User: How can a nanobody grip a surface where nonpolar side chains and exposed backbone lie among charged residues? The target is the bacterial sulfurtransferase-like protein YedF.

Target: MTLLDLSDLRASLEEKDSATMEVDVRGLNCPLPVIKTKNALDALQDGELTVIIERRDGCENVMRFAAGRGCESRVEERDGLFHVTIRKEQPPREDEHAASPAPAPDAVAASAFGRAAAERVPAATPTTPASTAQKGPVIILITSTRLGSGSDELGTVLMKAFLNTLGEAESRPAQILFLNEGVGLTTEGSEVLDTLCQLERSGVGICSCGTCLDYYHLKDKLRVGVVTNMYDTVNTLLAAANVIKI

Starting nanobody: QVQLVESGGGSVQAGGSLRLSCAASGNISDGIIIGWFRQAPGKEREGVAALQVGYDRPYYADSVKGRFTVSLDNAKNTVYLQMNSLKPEDTALYYCAAKDLRFYYAILQAEGYGYWGQGTQVTVSA

This is the structural model for those sequences.
């Protein structure tokens, strides 16, 4: 029996088969880029996965996902596209405690909020300066057209008063997120549209849940702000310095 | 992927008009935000106008409201910025930019935009 004559060929074939994969997520909306990356990475035994992404926030999400999996990643930007390469090594044994969630690299989110020049500061991106660089915004979350529970009439009056007073406050939230019944405030017929428009002009993001607008048949009736989704809503709330639910 | 190419810049006298075009190639899906930004020499880049694809609701900076109109031609995947009653203060390098639905800032804040064109120069003489 001739030993070792086939071992070099076998190793070369195995390395070639398990060494590279490529996934193109151009044109896909959140959360599809991360989902496709997950599926491809799960299928890869070991080797490298390259993900082709057109948007910076998709790139950041994929890199954050890879870090959560304990995988090293790197990014190259070419011709307006991001090429994220994720290195997967042999997975740990199933009985190991690998379920500890890696801390989200909030420095990446802070870098994403920075100026364009801050985009090219990779050391700040992975080096979570958690206590000193927590610059997350103040977010107001509104889930009803009424402020509080009790009298509907009073709750409606209080919501108007709150939003009007917010327009005169010394500081502003970064965003007001409207979910569930709250999307009634950003749509046709709302008594607070002028107030919300003034807040938006002052720099406040006004965001309404798309699924909620669809449920209430209000998508074509949105009159202020933009439509968002649950994935971005959750990430915004998790990255906030303070969330004020009304 | 989204690639953005601006065109239509040039020189014009005050009171004149120009129309800028931002041709987008690749997939533009509902929910993507396309914005126009400008940067004058020695100044910071500022938001001018924006729209969210799939929704008929444009946004304008106060300094251009009533004079500029942003619109989308879905058939051509092109966003237009119609600039009327131009002033010397409108002189700047104009950029088209795009962002998806992740949003930590207002629609006219550049920090939220992940893809940028090369820019087209607009010069308004007195």
């Amino acid at each position: 029996m001739t030993l070792l004559d086939l071992s070099d060929l076998r190793a070369s074939l195995e390395e070639k088969d398990s060494a590279t994969m490529e996934v193109d997520v151009r044109g896909l909306n959140c959360p599809l880029p991360v989902i496709k990356t997950k599926n491809a990475l799960d299928a890869l035994q070991d080797g490298e996965l390259t993900v082709i992404i057109e948007r910076r926030d998709g790139c950041e999400n994929v890199m954050r996902f890879a870090a959560g999996r304990g995988c090293e990643s790197r990014v190259e930007e070419r011709d307006g596209l991001f090429h994220v390469t994720i290195r997967k090594e042999q997975p740990p044994r199933e009985d190991e405690h690998a379920a500890s969630p890696a801390p989200a690299p909030d420095a990446v989110a802070a870098s994403a909020f920075g100026r364009a020049a801050a985009e090219r500061v990779p050391a700040a991106t992975p080096t979570t300066p958690a206590s000193t660089a927590q610059k997350g915004p103040v977010i107001i979350l509104i889930t009803s057209t009424r402020l509080g529970s009790g009298s509907d009439e009073l709750g409606t009056v209080l919501m108007k008063a709150f939003l009007n007073t917010l327009g005169e406050a010394e500081s502003r939230p970064a965003q007001i997120l409207f979910l569930n019944e709250g999307v009634g405030l950003t749509t046709e017929g709302s008594e607070v549209l002028d107030t919300l428009c003034q807040l938006e002009r002052s720099g406040v993001g006004i965001c309404s849940c798309g699924t909620c607008l669809d449920y209430y048949h209000l998508k074509d009736k949105l009159r202020v702000g933009v439509v968002t989704n649950m994935y971005d809503t959750v990430n915004t709330l998790l990255a906030a310095a303070n969330v004020i639910k009304i | 992927q989204v690639q953005l190419v601006e065109s239509g810049g040039g020189s014009v006298q005050a009171g004149g008009s120009l129309r800028l075009s931002c041709a987008a190639s690749g997939n533009i899906s509902d929910g993507i935000i396309i914005g126009w930004f400008r940067q004058a020499p020695g100044k910071e880049r500022e938001g001018v106008a924006a729209l969210q694809v799939g929704y008929d609701r444009p946004y304008y900076a106060d300094s251009v409201k009533g004079r500029f109109t942003v619109s989308l031609d879905n058939a051509k995947n092109t966003v237009y910025l119609q600039m009327n009653s131009l002033k010397p203060e409108d002189t700047a390098l104009y950029y088209c930019a795009a962002k998806d639905l992740r949003f930590y800032y207002a629609i006219l804040q550049a920090e939220g935009y992940g893809y940028w064109g090369q820019g087209t120069q607009v010069t308004v003489s007195a």

Model: It must bury nonpolar surface without stranding polar groups. All structures and binding effects here are computed estimates, untested by experiment. Numbering is sequential, not by an antibody scheme, and each mutant is compared with the template, the best design so far.

User: What do Arg57→Leu, Phe103→Arg and Ala106→Gly do to the nanobody?

Model: The mutant is more likely to bind, by the model, and becomes the template. In CDR2, Leu57 gives up arginine's hydrogen bond to target Arg223 but adds contact with Leu222, plausibly sparing a repulsion between like charges. In CDR3, position 103 largely disengages and Gly106 only grazes the target. As the pose shifts, binder Tyr104 takes over the bond to target Gln175 and adds one to Glu200. No change can be credited alone.

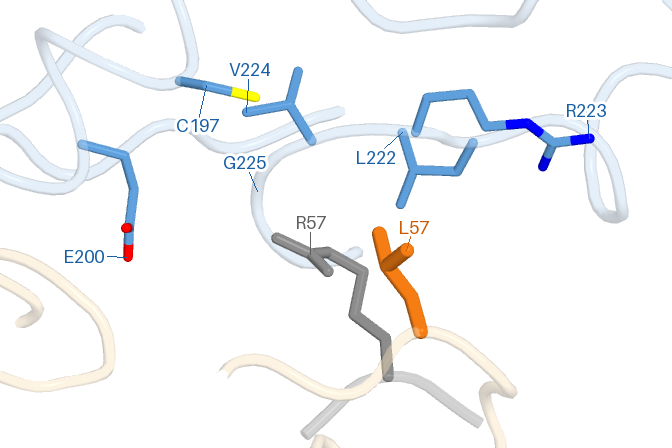
Arg57→Leu near target Leu222, Arg223 and Val224, with the old side chain gray, the new orange and the target blue. The close-ups each come from a single predicted structure, whose polar contacts are dashed; the text goes by what most predictions agree on, which may be fewer bonds.

User: What about Leu101→Tyr with Tyr104→Met?

Model: Predicted binding becomes far less likely, with no reliable placement. Leu101 lies against target Val226, Thr228 and Asp232, where tyrosine may be too bulky, and methionine lacks Tyr104's ring and hydroxyl.

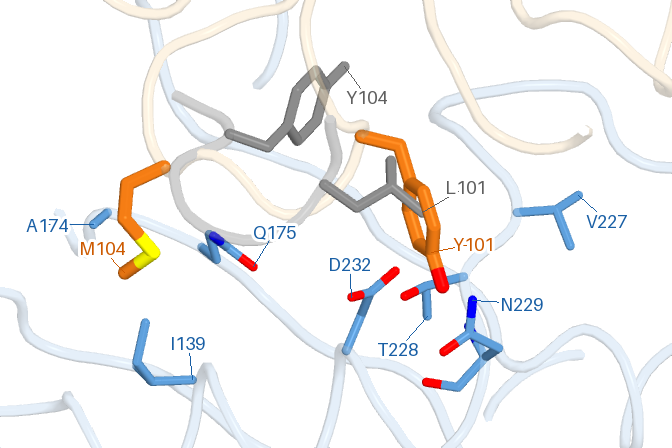
Leu101→Tyr and Tyr104→Met overlaid near target Gln175, Thr228 and Asp232.

User: And Tyr59→Pro, Leu108→Met and Gln109→Glu?

Model: The model finds this mutant much less likely to bind and cannot place it. Proline removes Tyr59's bond to target Gly225 and may distort the binder's strand. Leu108 has no steady contact to lose, while Glu109 would bring a charge beside target Gly203.

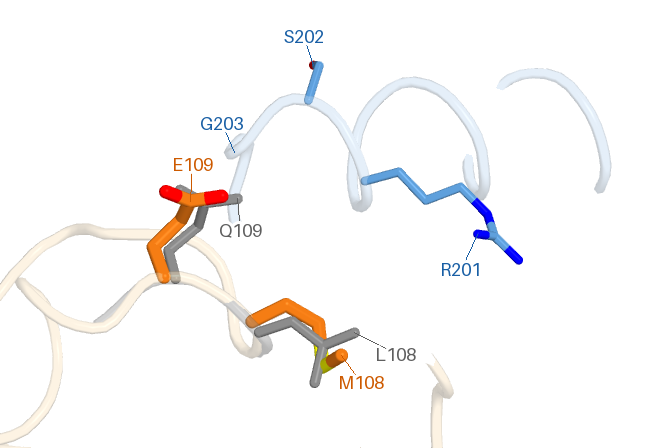
Leu108→Met and Gln109→Glu overlaid near target Arg201 and Gly203.

User: How do Gln52→Leu, Tyr104→Ala and Gly106→Tyr fare?

Model: Binding is far less likely by the model, and the pose is uncertain. Leucine cannot reproduce Gln52's hydrogen bond to the target's Val227 backbone. Alanine strips away Tyr104's ring, and Tyr106 may crowd target Gly203.

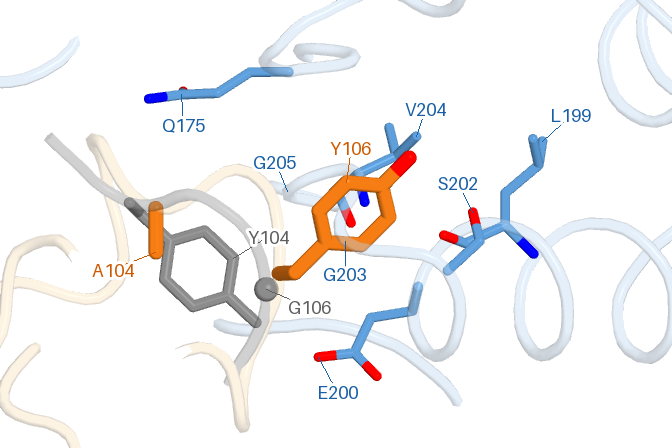
Tyr104→Ala and Gly106→Tyr overlaid near target Gln175, Glu200 and Gly203.

User: What follows from Tyr55→Leu, Tyr105→Phe and Ile107→Phe?

Model: The predicted chance of binding falls sharply, leaving no dependable pose. In the template, Tyr55 rests against target Lys219 and Val227, Tyr105 against Ala174, and Ile107 against Glu200. Altered shape at any of these could be responsible.

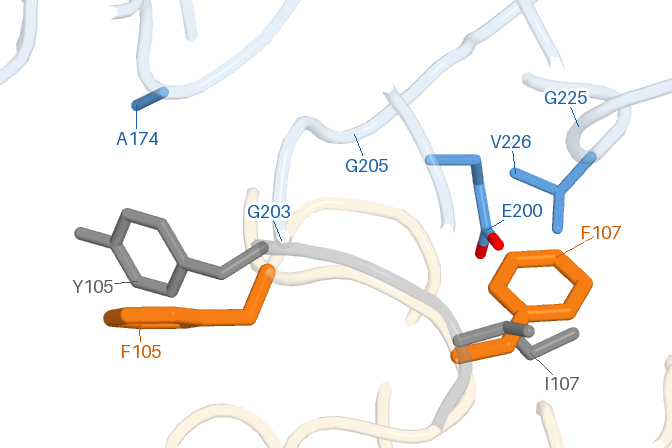
Tyr105→Phe and Ile107→Phe overlaid near target Ala174 and Glu200.

User: What of Leu101→Ile with Ile107→Val?

Model: This mutant is less likely to bind, by the model, and its position is unresolved. Valine shortens the side chain meeting target Glu200, while isoleucine branches closer to the backbone, perhaps disturbing the fit at target Val226.

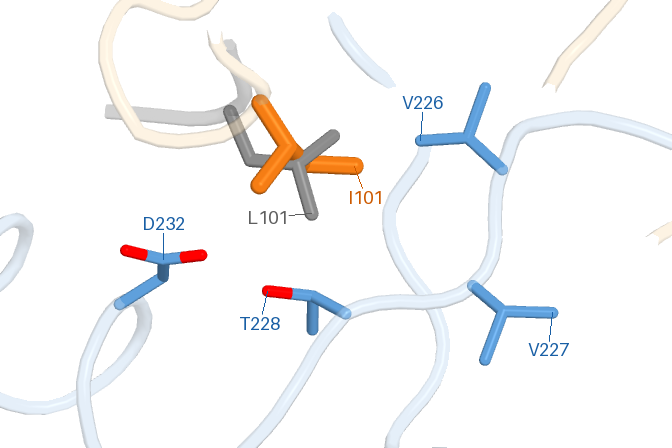
Leu101→Ile overlaid near target Val226, Thr228 and Asp232.

User: And Leu101→Ile alone?

Model: Modelled binding is far less likely, again without a trustworthy pose. Both side chains are nonpolar and equal in size, so shape probably matters in this loop, though the contacts do not show how.

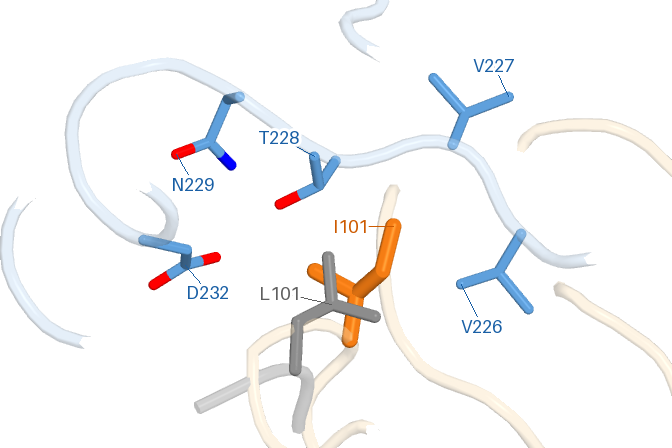
Leu101→Ile overlaid near target Val226, Val227 and Asn229.

User: Suppose Leu101→Ile comes with Arg102→Gly and Tyr105→Gly?

Model: The mutant is far more likely to bind, by the model, and becomes the template. Ile101 stays against target Thr228 and Asp232. Gly102 trades arginine's contact with target Asn235 for a backbone hydrogen bond to Thr236, and Gly105 only skims target Ala174. Binder Tyr104 loses its bonds to target Gln175 and Glu200 and settles against Pro137, Ile139 and Ala174. Since isoleucine alone does poorly, one or both glycines probably let the loop reach this nonpolar patch.

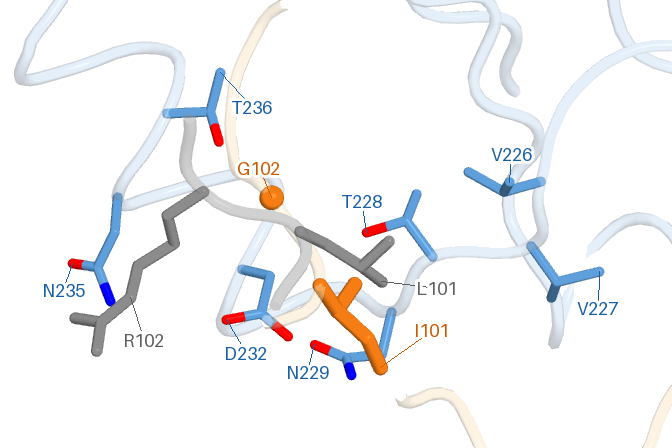
Leu101→Ile and Arg102→Gly near target Thr228, Asp232 and Thr236.

User: What happens with Gly105→Tyr and Gln109→Gly?

Model: The model makes binding much less likely. Tyr105 hardly reaches the target, and Gly109 loses glutamine's bond to the target's Arg201 backbone. The pose shifts and binder Tyr104 leaves the nonpolar patch, consistent with Gly105 helping to seat it, though neither change is isolated.

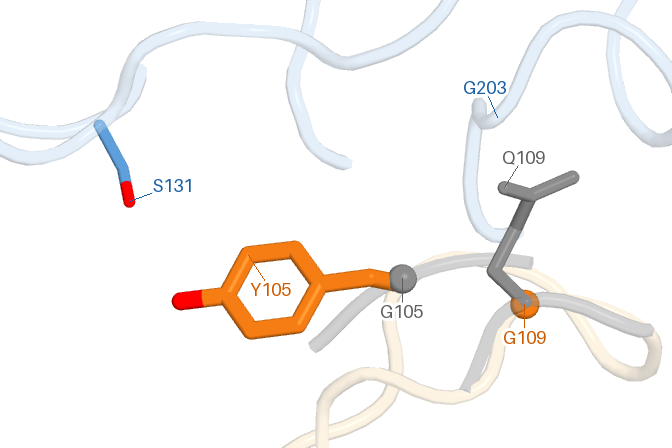
Gly105→Tyr and Gln109→Gly near target Ser131 and Gly203, with the old binder overlaid.

User: And Leu57→Ile with Gly106→Ile?

Model: Far less likely to bind is the prediction, with no settled pose. Gly106 bonds backbone to backbone with target Gly203, an approach that a branched side chain could obstruct. Ile57 may also fit target Leu222 and Val224 less well.

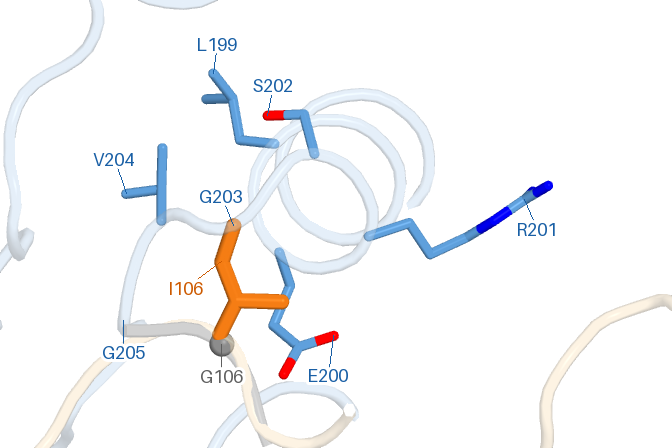
Gly106→Ile overlaid near target Glu200, Gly203 and Val204.

User: How about Gly102→Tyr and Ile107→Tyr?

Model: The computed likelihood of binding drops steeply, and the placement is unreliable. The template's backbone bonds to target Thr236 from Gly102 and to target Glu200 from Ile107. Large rings may prevent such close approaches.

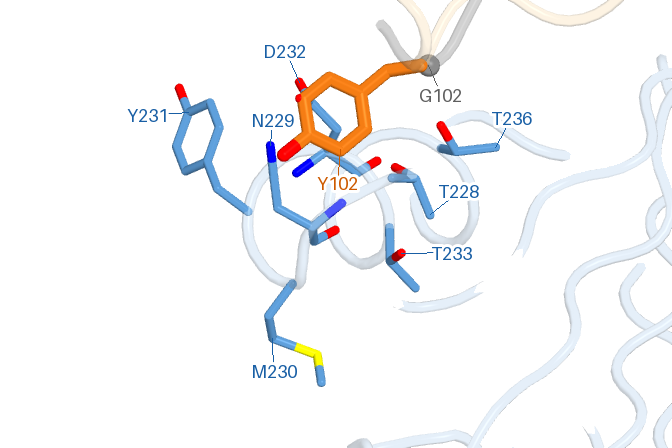
Gly102→Tyr overlaid near target Asp232, Thr233 and Thr236.

User: What does Leu108→Tyr do?

Model: It makes the mutant more likely to bind, by the model, and enters the template. Leucine only brushes target Glu200, whereas tyrosine lies against Arg201, and aromatic rings generally pair well with arginine. The shifted pose adds a backbone bond from binder Tyr60 to that arginine, but loses binder Leu57's contact with Val224 and binder Ile107's bond to Glu200.

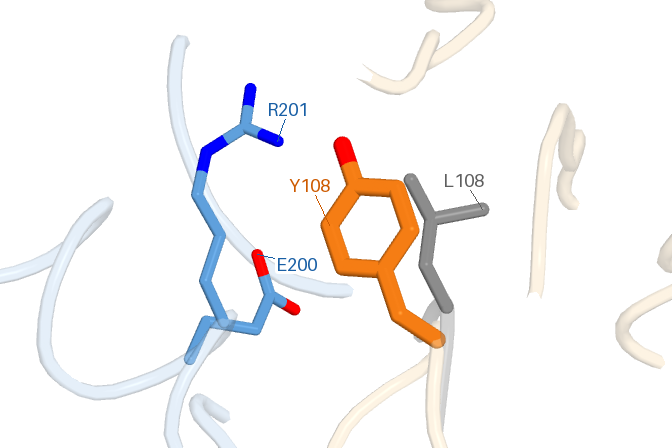
Leu108→Tyr near target Glu200 and Arg201, with the old binder overlaid.

User: And Tyr59→Ala with Tyr104→Phe?

Model: The model rates this mutant more likely to bind, so both changes are kept. Ala59 abandons target Val224 and Gly225, showing that tyrosine's bond there is dispensable. Phe104 loses the bond to target Thr236 but stays on the nonpolar patch and adds Ala239, a setting that may suit a ring without a hydroxyl. Binder Leu57 regains Val224 and binder Asp62 meets target Arg201, while binder Gln109 loses its bond there.

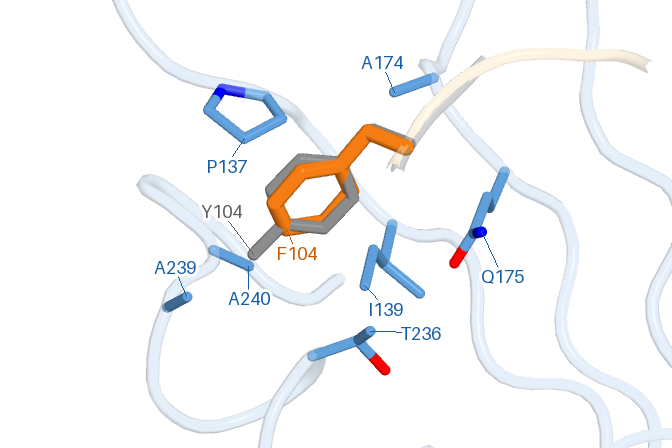
Tyr104→Phe near target Pro137, Ile139 and Ala239, with the old binder overlaid.

User: What about Ile33→Thr, Tyr55→Arg and Gly106→Ala?

Model: By the model, binding is much less likely and the pose is doubtful. Threonine puts polarity where CDR1's Ile33 touches target Val226, Arg55 brings positive charge near target Lys219, and alanine may hinder the backbone bond to target Gly203. Any of them could contribute.

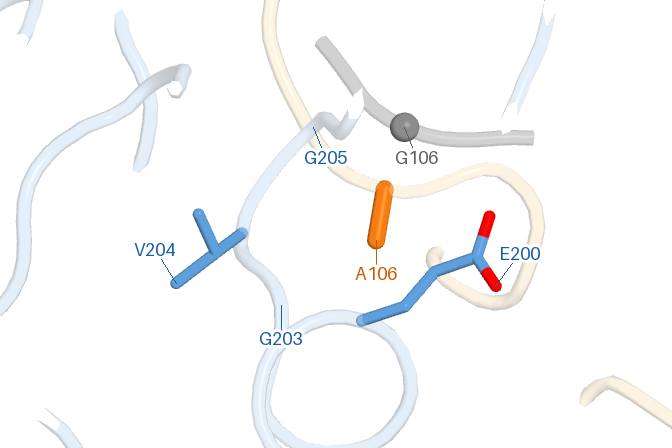
Gly106→Ala near target Glu200, Gly203 and Gly205.

User: Which design is best overall?

Model: The template carrying Tyr59→Ala and Tyr104→Phe, which has a confidently modelled interface and is predicted to be far more likely to bind than the start.

Its sequence: QVQLVESGGGSVQAGGSLRLSCAASGNISDGIIIGWFRQAPGKEREGVAALQVGYDLPAYADSVKGRFTVSLDNAKNTVYLQMNSLKPEDTALYYCAAKDIGRFGGIYQAEGYGYWGQGTQVTVSA

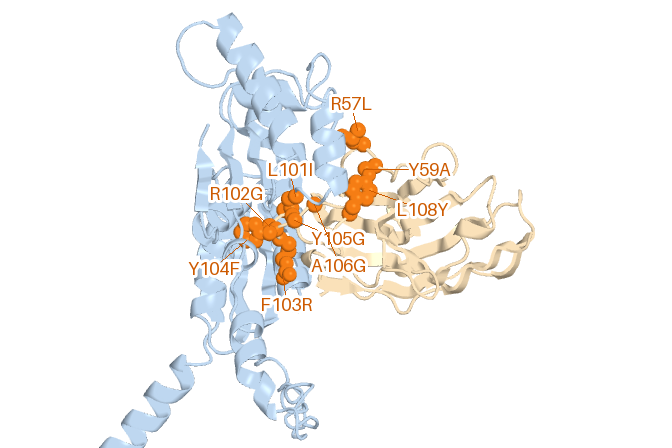
The final complex, target pale blue and binder pale orange, with side chains that differ from the start as orange spheres.

User: What does this target want from a binder?

Model: The predictions favor nonpolar anchors joined by close backbone contact. Binder Phe104 covers target Pro137, Ile139 and Ala239, Ile33 and Ile101 meet Val226, and Leu57 lies against Leu222 and Val224. Binder Gln52 bonds to the target's Val227 backbone, Tyr55 rests against Lys219, and Tyr108 and Asp62 offer target Arg201 a ring and a salt bridge.

Glycines are favored at binder positions 102, 105 and 106, the latter two bonding to the backbone of target Ala174 and Gly203. The predictions argue against adding bulk at these glycines, losing the ring at 104, or using Ile101 without the accompanying loop changes, though most of this evidence comes from combined changes.